# Side-chain changes in a minibinder against a BTB domain-containing protein

The target is a BTB domain-containing protein from a jawed vertebrate, and the sequence used here may be just one domain of it. The binding site combines a helix, nearby strands and a long loop rich in aromatic and charged residues.

Target sequence: MRRPGCKRDHRTERSIKRRQARSQKGDFSDCPPITPEPQEGWKKKMSISSECKALRKQNGGSLQTPQIVELNVGGELFTTMLATLKKYPNSKLATMFSGSHPKPPTDAEGRYFIDRPGVYFKYILEYLRSNQVPVQDVQDVYKEAIFYDIEPLIKQLEDSPQIFGEVVARKQFLARVPSYTENIELMIRIARAEAVASRQSSVVACVVKMEEDVAKCRDALHSLDAYKKSAVTFGPWKASPSISDLLDCIKMDIEAKGYKISFQVYSLEKGFLFKSSNFFYKFVFTWW

Starting binder, a helical protein of 81 residues: GKVEFIKEVASKIEDRIEEAEEEGDEDLAWELFFIALVLSVKIDKGKVTDELVESVEEVEEKIDEGDLDEEEAQELLKEVQ

Structure prediction before any mutation:
Amino acid sequence: MRRPGCKRDHRTERSIKRRQARSQKGDFSDCPPITPEPQEGWKKKMSISSECKALRKQNGGSLQTPQIVELNVGGELFTTMLATLKKYPNSKLATMFSGSHPKPPTDAEGRYFIDRPGVYFKYILEYLRSNQVPVQDVQDVYKEAIFYDIEPLIKQLEDSPQIFGEVVARKQFLARVPSYTENIELMIRIARAEAVASRQSSVVACVVKMEEDVAKCRDALHSLDAYKKSAVTFGPWKASPSISDLLDCIKMDIEAKGYKISFQVYSLEKGFLFKSSNFFYKFVFTWW
Amino acid sequence: GKVEFIKEVASKIEDRIEEAEEEGDEDLAWELFFIALVLSVKIDKGKVTDELVESVEEVEEKIDEGDLDEEEAQELLKEVQ
Repeated sequence: MRRPGCKRDHRTERSIKRRQARSQKGDFSDCPPITPEPQEGWKKKMSISSECKALRKQNGGSLQTPQIVELNVGGELFTTMLATLKKYPNSKLATMFSGSHPKPPTDAEGRYFIDRPGVYFKYILEYLRSNQVPVQDVQDVYKEAIFYDIEPLIKQLEDSPQIFGEVVARKQFLARVPSYTENIELMIRIARAEAVASRQSSVVACVVKMEEDVAKCRDALHSLDAYKKSAVTFGPWKASPSISDLLDCIKMDIEAKGYKISFQVYSLEKGFLFKSSNFFYKFVFTWW
Repeated sequence: GKVEFIKEVASKIEDRIEEAEEEGDEDLAWELFFIALVLSVKIDKGKVTDELVESVEEVEEKIDEGDLDEEEAQELLKEVQ
């Protein structure tokens, strides 16, 4: 009954939430200095606009950051108070504008440039201004909160349902498993190398929870000398996760990268399970 | 075919593993298990060659002789790899 690619496998698509229609809001937020800007003539007739440009140039020649800061975050434009950016002194934003560190480079219009996705920056600013924690794009905002090192926002987002289970609890599980991420990448590399020869590729995973069994598993892999590039070893680790939970995590993380994968205990021809055979699992990638 | 032959010998290997466990010969049981595992992997990866079949014939012969020990199993493992 359990099929690779079942509805649970599609959770990956759902958990990588795209912005609702906010990219259209970003266009409106861009209220650029001039929207359907009159071609050339109208720029000279907006004296308030000219004065704003002059003030920017004047402040741009100063050693001090002006009280009103214009930002270009990945092409999205923002205007805010310097005090807002410095609200949390230990944050990367506060450090950028602290006066004791090099400021970000400027774009052609003199705006400070930050090479990050700007579509989520509005939520960062809203939090700094009013402590509003976003309810949209939570996983993406979480990445930005980490980048800007805004610890109170990080903590509050970690309490959200979208973040806690996967990012806090599951990552803590996996932190106990040595080289977990590197092993996932290795499994994929092995499977892809064989994809040109077959519709399916298999990778042997040797999973050893208890340290006393490590030597047996390693000796088994050495005995498979021609296939030692075809197997990946996980372990040992203490307490949690269980072996079953680890196998599910491996499947989940590989599926999250877009692969179709299943696994089973590596059983011999008669279904015989040698008493130590529960170390070996066959992961099958299906390409087409 | 070739795959069916290898599966038949793998079944004999599994029987011999059980015998080795009953005899208390854990080391032999492990070597036989590794041989069966290598054969299973080669079938799964479509790497069944005439050379492999010849090696498997030798494995079957040694099992049928009834005096296979750990050192001989280690040599057979090298041949099927």

The binder's second helix supplies most of the interface. Its W30, F33 and L37 lie against a target patch that includes Y266, F274, F279 and F280, while its D44 and K45 pair with the target's K282 and E194. The binder's first helix runs beside the target loop from L268 to F274. Throughout, residues numbered up to 81 belong to the binder, and higher numbers belong to the target.

All structures here are computed, and every statement about binding is a prediction from a modelled interface, not a measurement. Each mutant is made from, and compared with, the best design so far, called the incumbent.

Mutant 1. V41F puts an aromatic ring on helix 2, where valine rests against the target's Y227. Predicted binding is about the same, so the starting design remains the incumbent. The phenylalanine keeps Y227, reaches V204, L224 and Y266, and makes a backbone hydrogen bond to Y266. Elsewhere, the binder's E14 and K45 lose hydrogen bonds to the target backbone, which may cancel the benefit of the extra packing.

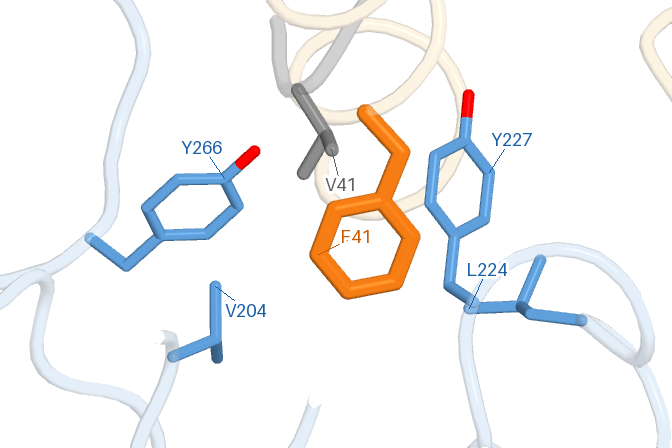
V41F with target residues V204, L224, Y227 and Y266, showing the old side chain in gray, the new one in orange and the target's residues in blue. In every panel, a dashed line is a polar contact in that particular model; only those that persist from model to model count as bonds in the text.

Mutant 2. A10I enlarges a helix 1 alanine that only grazes the target's E269. The mutant comes out ahead in the prediction and becomes the incumbent. Isoleucine sits against E269, and on helix 2, F34 gains contact with the target's K216 and C217, and V38 with S223, although Q81 loses a hydrogen bond. Even a charged residue like glutamate has a hydrocarbon stem, and the larger side chain probably covers it better than alanine can.

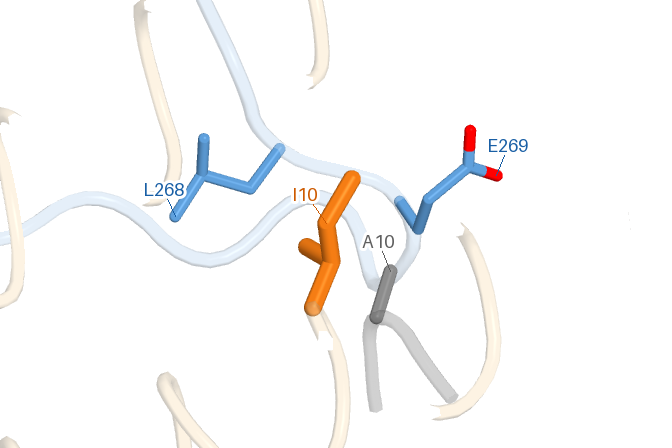
A10I with the target's L268 and E269.

Mutant 3. S40G removes a small helix 2 side chain that lightly brushes the target's Y266 and L268. Predicted affinity hardly moves, and the serine stays. Glycine keeps a faint contact with Y266, while other binder residues trade a few partners along the target helix. The serine side chain seems to contribute little in this design.

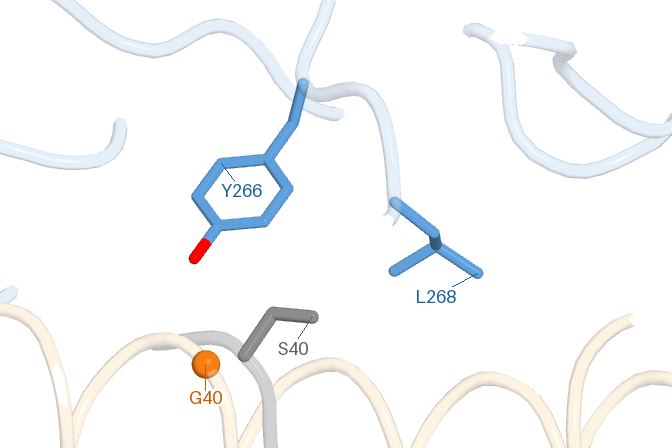
S40G beside target residues Y266 and L268.

Mutant 4. D44R reverses a charge near the end of helix 2, where aspartate forms a hydrogen bond with the target's Y266 and a salt bridge with K282. Predicted binding is far weaker, and the mutation is dropped. No reliable bound arrangement emerges, so any explanation rests on the old contacts. Arginine would replace an attraction to K282 with a repulsion, and it may also be too long for the space.

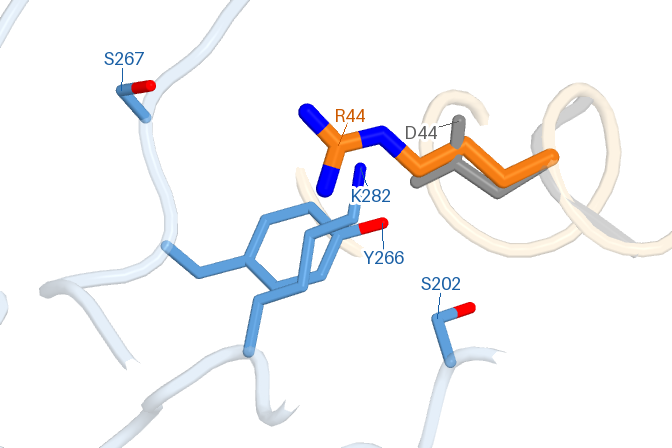
D44R overlaid on the incumbent's pose, with target residues S202, Y266, S267 and K282.

Mutant 5. L37A shortens a leucine in the middle of helix 2 that nestles against the target's Y266 and F280. This mutant falls far behind in the prediction, and the incumbent stands. The model cannot place the binder with confidence. A lone methyl group probably leaves a gap where leucine meets the two aromatic rings.

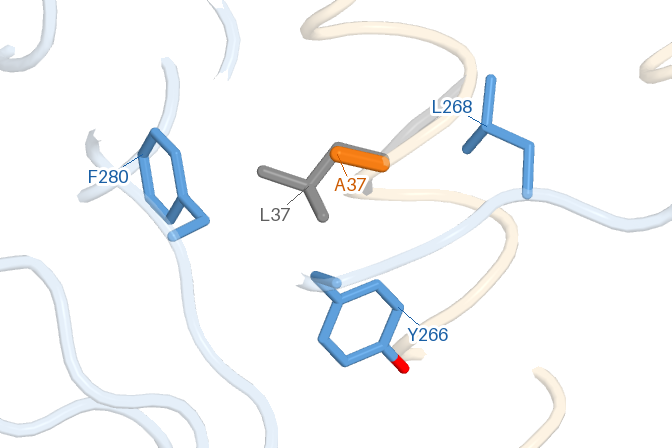
L37A in the incumbent's pose, with the target's Y266, L268 and F280.

Mutant 6. V38D introduces an acid on helix 2, where valine touches A220, S223 and L224 of the target helix. Predicted affinity decreases sharply, so valine is kept. How the mutant would sit on the target is uncertain. A likely cost is that the carboxylate must shed water against a largely nonpolar surface, with no positive charge among those residues to compensate.

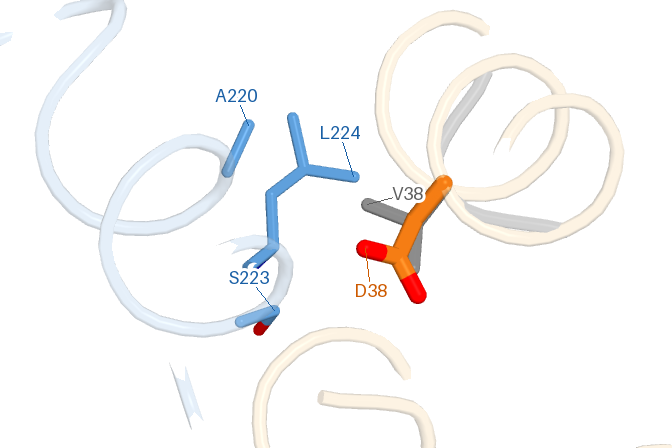
V38D superimposed on the incumbent's pose, next to target residues A220, S223 and L224.

Mutant 7. E14R swaps negative for positive on helix 1. The glutamate lies against the target's L268, K270 and F272 and hydrogen-bonds to the backbone of E269. The prediction is for much weaker binding, and the incumbent is unchanged. There is no dependable model of the new contacts, but arginine cannot accept a hydrogen bond as glutamate does, and its charge may be repelled by K270.

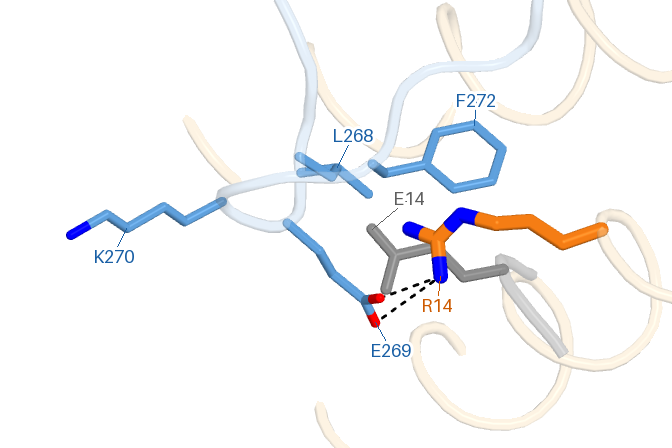
E14R with the target's L268, E269, K270 and F272.

Mutant 8. V41T exchanges one methyl group for a hydroxyl. In the current incumbent, this helix 2 valine contacts the target's V204, L224 and Y266. The mutant comes out far behind in the prediction and is set aside. Its position on the target is unresolved. Because threonine is nearly the same shape as valine, and the larger phenylalanine is tolerated in the starting design, polarity is a likelier cause than size.

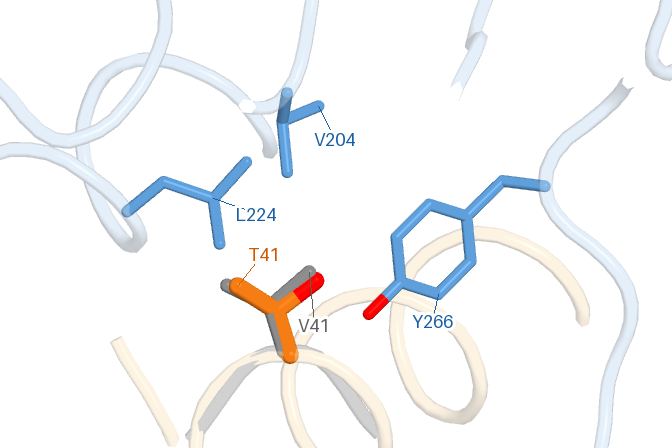
V41T placed in the incumbent's pose, among target residues V204, L224 and Y266.

Mutant 9. K7D replaces a lysine early in helix 1, which leans on the target's E269, with a short acidic residue. Predicted affinity decreases greatly, and lysine stays. The modelling gives no trustworthy complex. Aspartate would bring a negative charge near E269, so repulsion may matter as much as the loss of the lysine's contact.

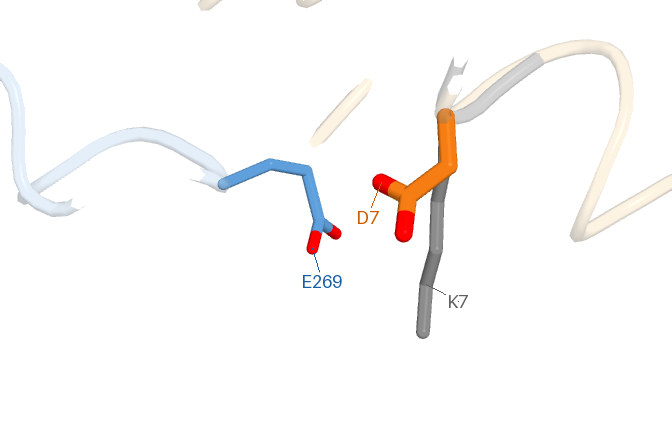
K7D overlaid on the incumbent's pose, with the target's E269.

Mutant 10. D44N turns the aspartate that pairs with the target's Y266 and K282 into its neutral amide. Binding is predicted to be far weaker, so the incumbent holds. No convincing bound structure results. Asparagine is about the same size as aspartate and can still hydrogen-bond, but it cannot form a salt bridge. Together with D44R, this suggests that the negative charge itself is what the position needs.

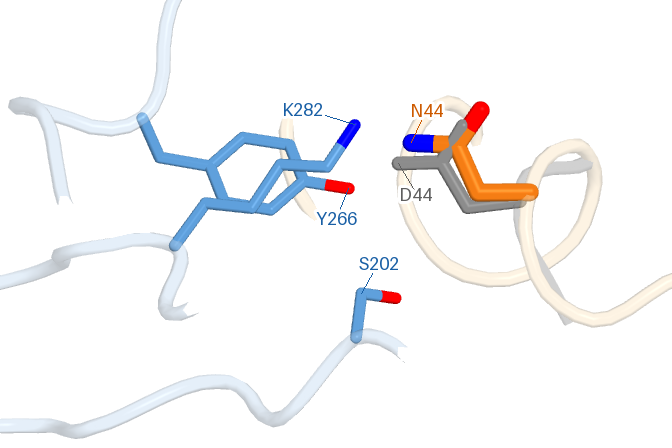
D44N in the incumbent's pose, with target residues S202, Y266 and K282.

Mutant 11. V41S puts a small polar residue in place of the valine that meets the target's V204, L224 and Y266. It lands far behind in the prediction and is not carried forward. The binder again lacks a well-defined placement. Serine offers less nonpolar surface and adds a hydroxyl, and all three substitutions at this position fit the idea that the patch prefers a hydrophobic partner.

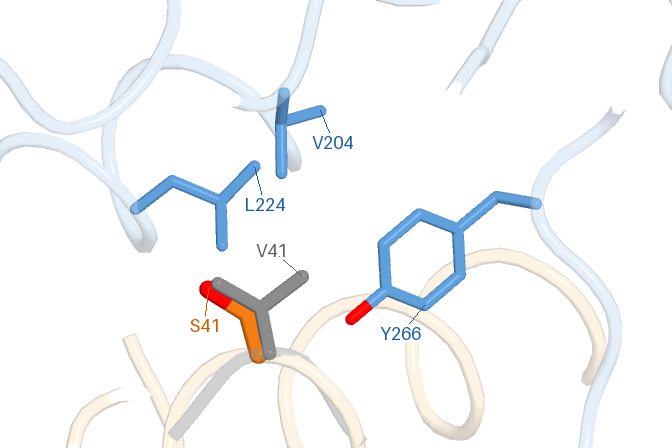
V41S laid onto the incumbent's pose, with the target's V204, L224 and Y266.

Mutant 12. K45S changes the lysine at the end of helix 2, which forms a salt bridge with the target's E194 and a hydrogen bond to the backbone of S202. Predicted binding is weaker, and lysine is retained. Serine only just reaches E194, and the binder shifts: W30 gains the target's F280, while F34 loses K216 and C217 and V38 loses S223. The lysine's length and charge probably help anchor this end of the helix.

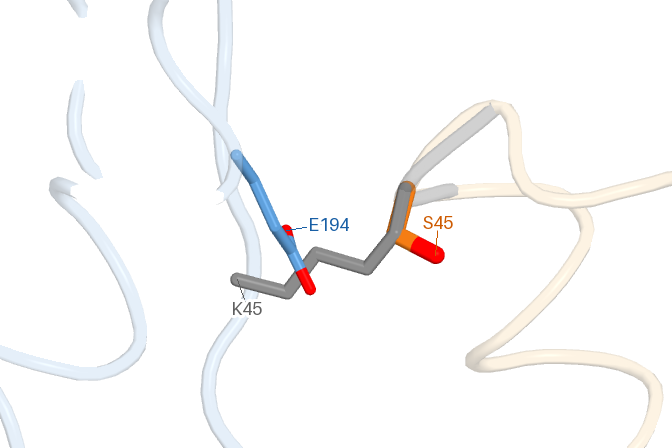
K45S and the target's E194, with the old binder laid onto the new pose.

Mutant 13. W30S replaces a helix 2 tryptophan that spreads across the target's K216, F274, S276, S277 and F279. There is a large decrease in predicted affinity, and the incumbent stays. The mutant cannot be positioned reliably. Serine has nothing like the broad face of an indole ring, so most of that packing is presumably lost.

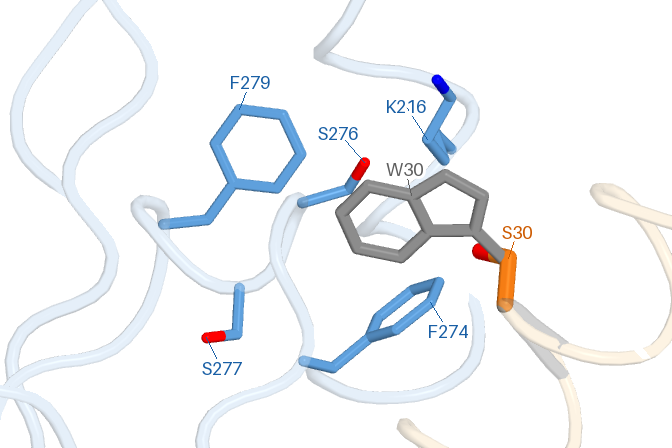
W30S superimposed on the incumbent's pose, with target residues K216, F274, S276, S277 and F279.

Mutant 14. K42R trades one positive residue for another on helix 2, where lysine makes only glancing contact with the target's S223 and Y227. Predicted binding is much stronger, making A10I/K42R the incumbent. Arginine settles against Y227, plausibly because its flat guanidinium group suits an aromatic ring. On helix 1, E21 gains contact with the target's F272 and a hydrogen bond to the L273 backbone. However, K7 and I10 lose their packing against E269, and E14 comes close to that residue's like charge, so the contacts only partly explain the size of the gain.

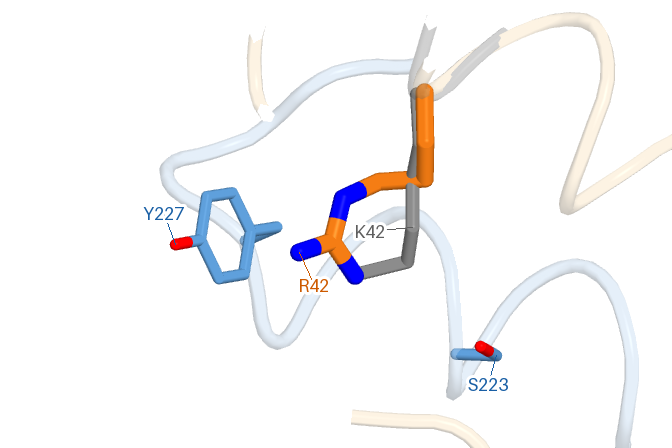
K42R with the target's S223 and Y227.

Mutant 15. E21V places a branched hydrophobic residue late in helix 1. The glutamate lies along the target's F272, L273 and F274 and hydrogen-bonds to the backbone of the last two. The prediction puts this mutant far behind, so glutamate remains. No clear binding mode is found. Although the neighbouring target side chains are greasy, the loop's backbone appears to need a polar partner, and valine is also shorter and less suited to a helix.

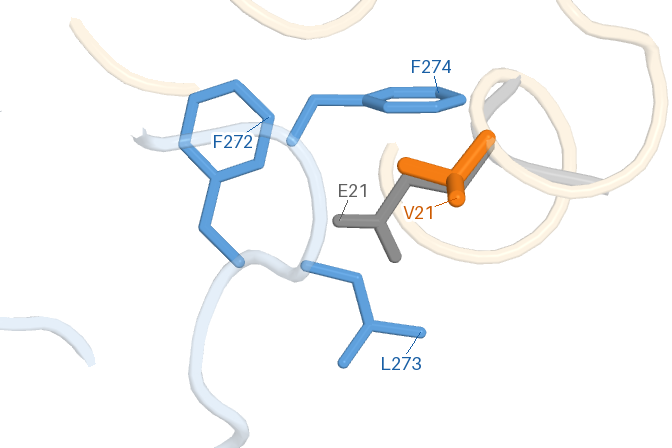
E21V in the incumbent's pose, beside target residues F272, L273 and F274.

Mutant 16. T49M alters the loop after helix 2, where threonine skims the target's Y227. Predicted affinity decreases, and the mutation is left out. Methionine finds no consistent partner on the target. On helix 1, K7 and I10 regain the target's E269 and I17 meets F274, while E21 loses F272 and its hydrogen bond to L273. The effect may be indirect, as the local contacts do not explain it.

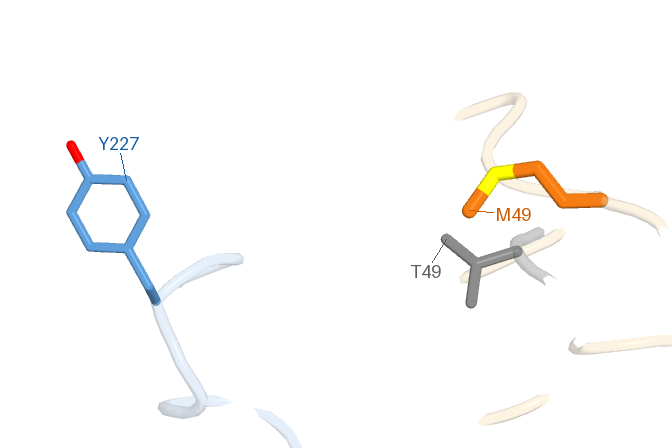
T49M with the target's Y227.

Mutant 17. F34K puts a positive charge on helix 2 in place of a phenylalanine that contacts the target's K216, A220, F279 and F280. Predicted affinity increases, and the mutant takes over as the incumbent. Lysine keeps A220 and forms a salt bridge with the target's D219. The binder shifts, and W30 gains a hydrogen bond to D219 and packing against A220 and F274. E14 is no longer close to the like charge of E269, though E21 gives up F272 and its bond to L273. The new charge pair and the reseated tryptophan probably outweigh the lost aromatic contacts.

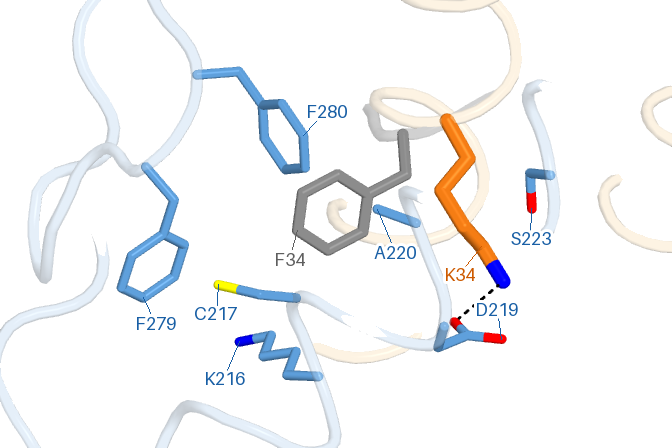
F34K with target residues K216, C217, D219, A220, S223, F279 and F280.

The best design of the series is A10I/F34K/K42R. Its predicted binding is far stronger than that of the starting design, and its interface is modelled with confidence.

Final sequence: GKVEFIKEVISKIEDRIEEAEEEGDEDLAWELFKIALVLSVRIDKGKVTDELVESVEEVEEKIDEGDLDEEEAQELLKEVQ

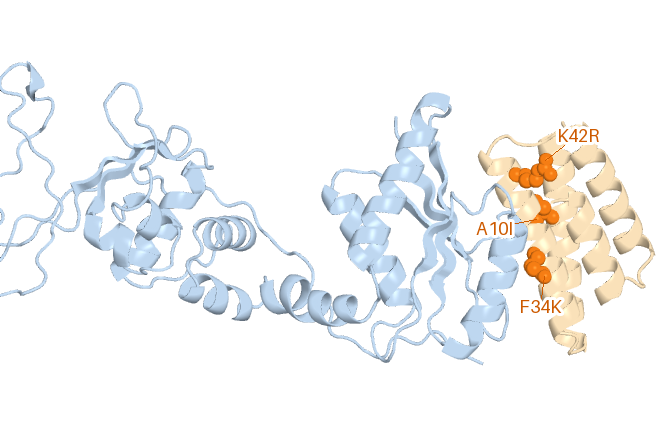
The whole final complex, with the target in pale blue, the binder in pale orange and the side chains changed by A10I/F34K/K42R as orange spheres.

For this target, the predictions favor a helix with a hydrophobic stripe. That means a large aromatic at binder position 30, leucine at 37 against the target's Y266 and F280, and nonpolar residues at 38 and 41, with valine and phenylalanine faring alike at 41. The binder's F33 belongs to the same stripe but is untested, while the side chain at 40 seems dispensable.

Around the stripe, they favor matched charges: aspartate at 44 for the target's K282, lysine at 45 for E194, and lysine at 34 for D219. Arginine is preferred to lysine at 42, beside Y227. Along the target loop, they favor glutamates at 14 and 21, which can reach its backbone, with lysine at 7 and isoleucine at 10 near E269.

The changes to avoid, according to the predictions, are small residues at 30 or 37, an acid at 7 or 38, a small polar residue at 41, methionine at 49, and removal or reversal of the charge at 14, 21, 44 or 45.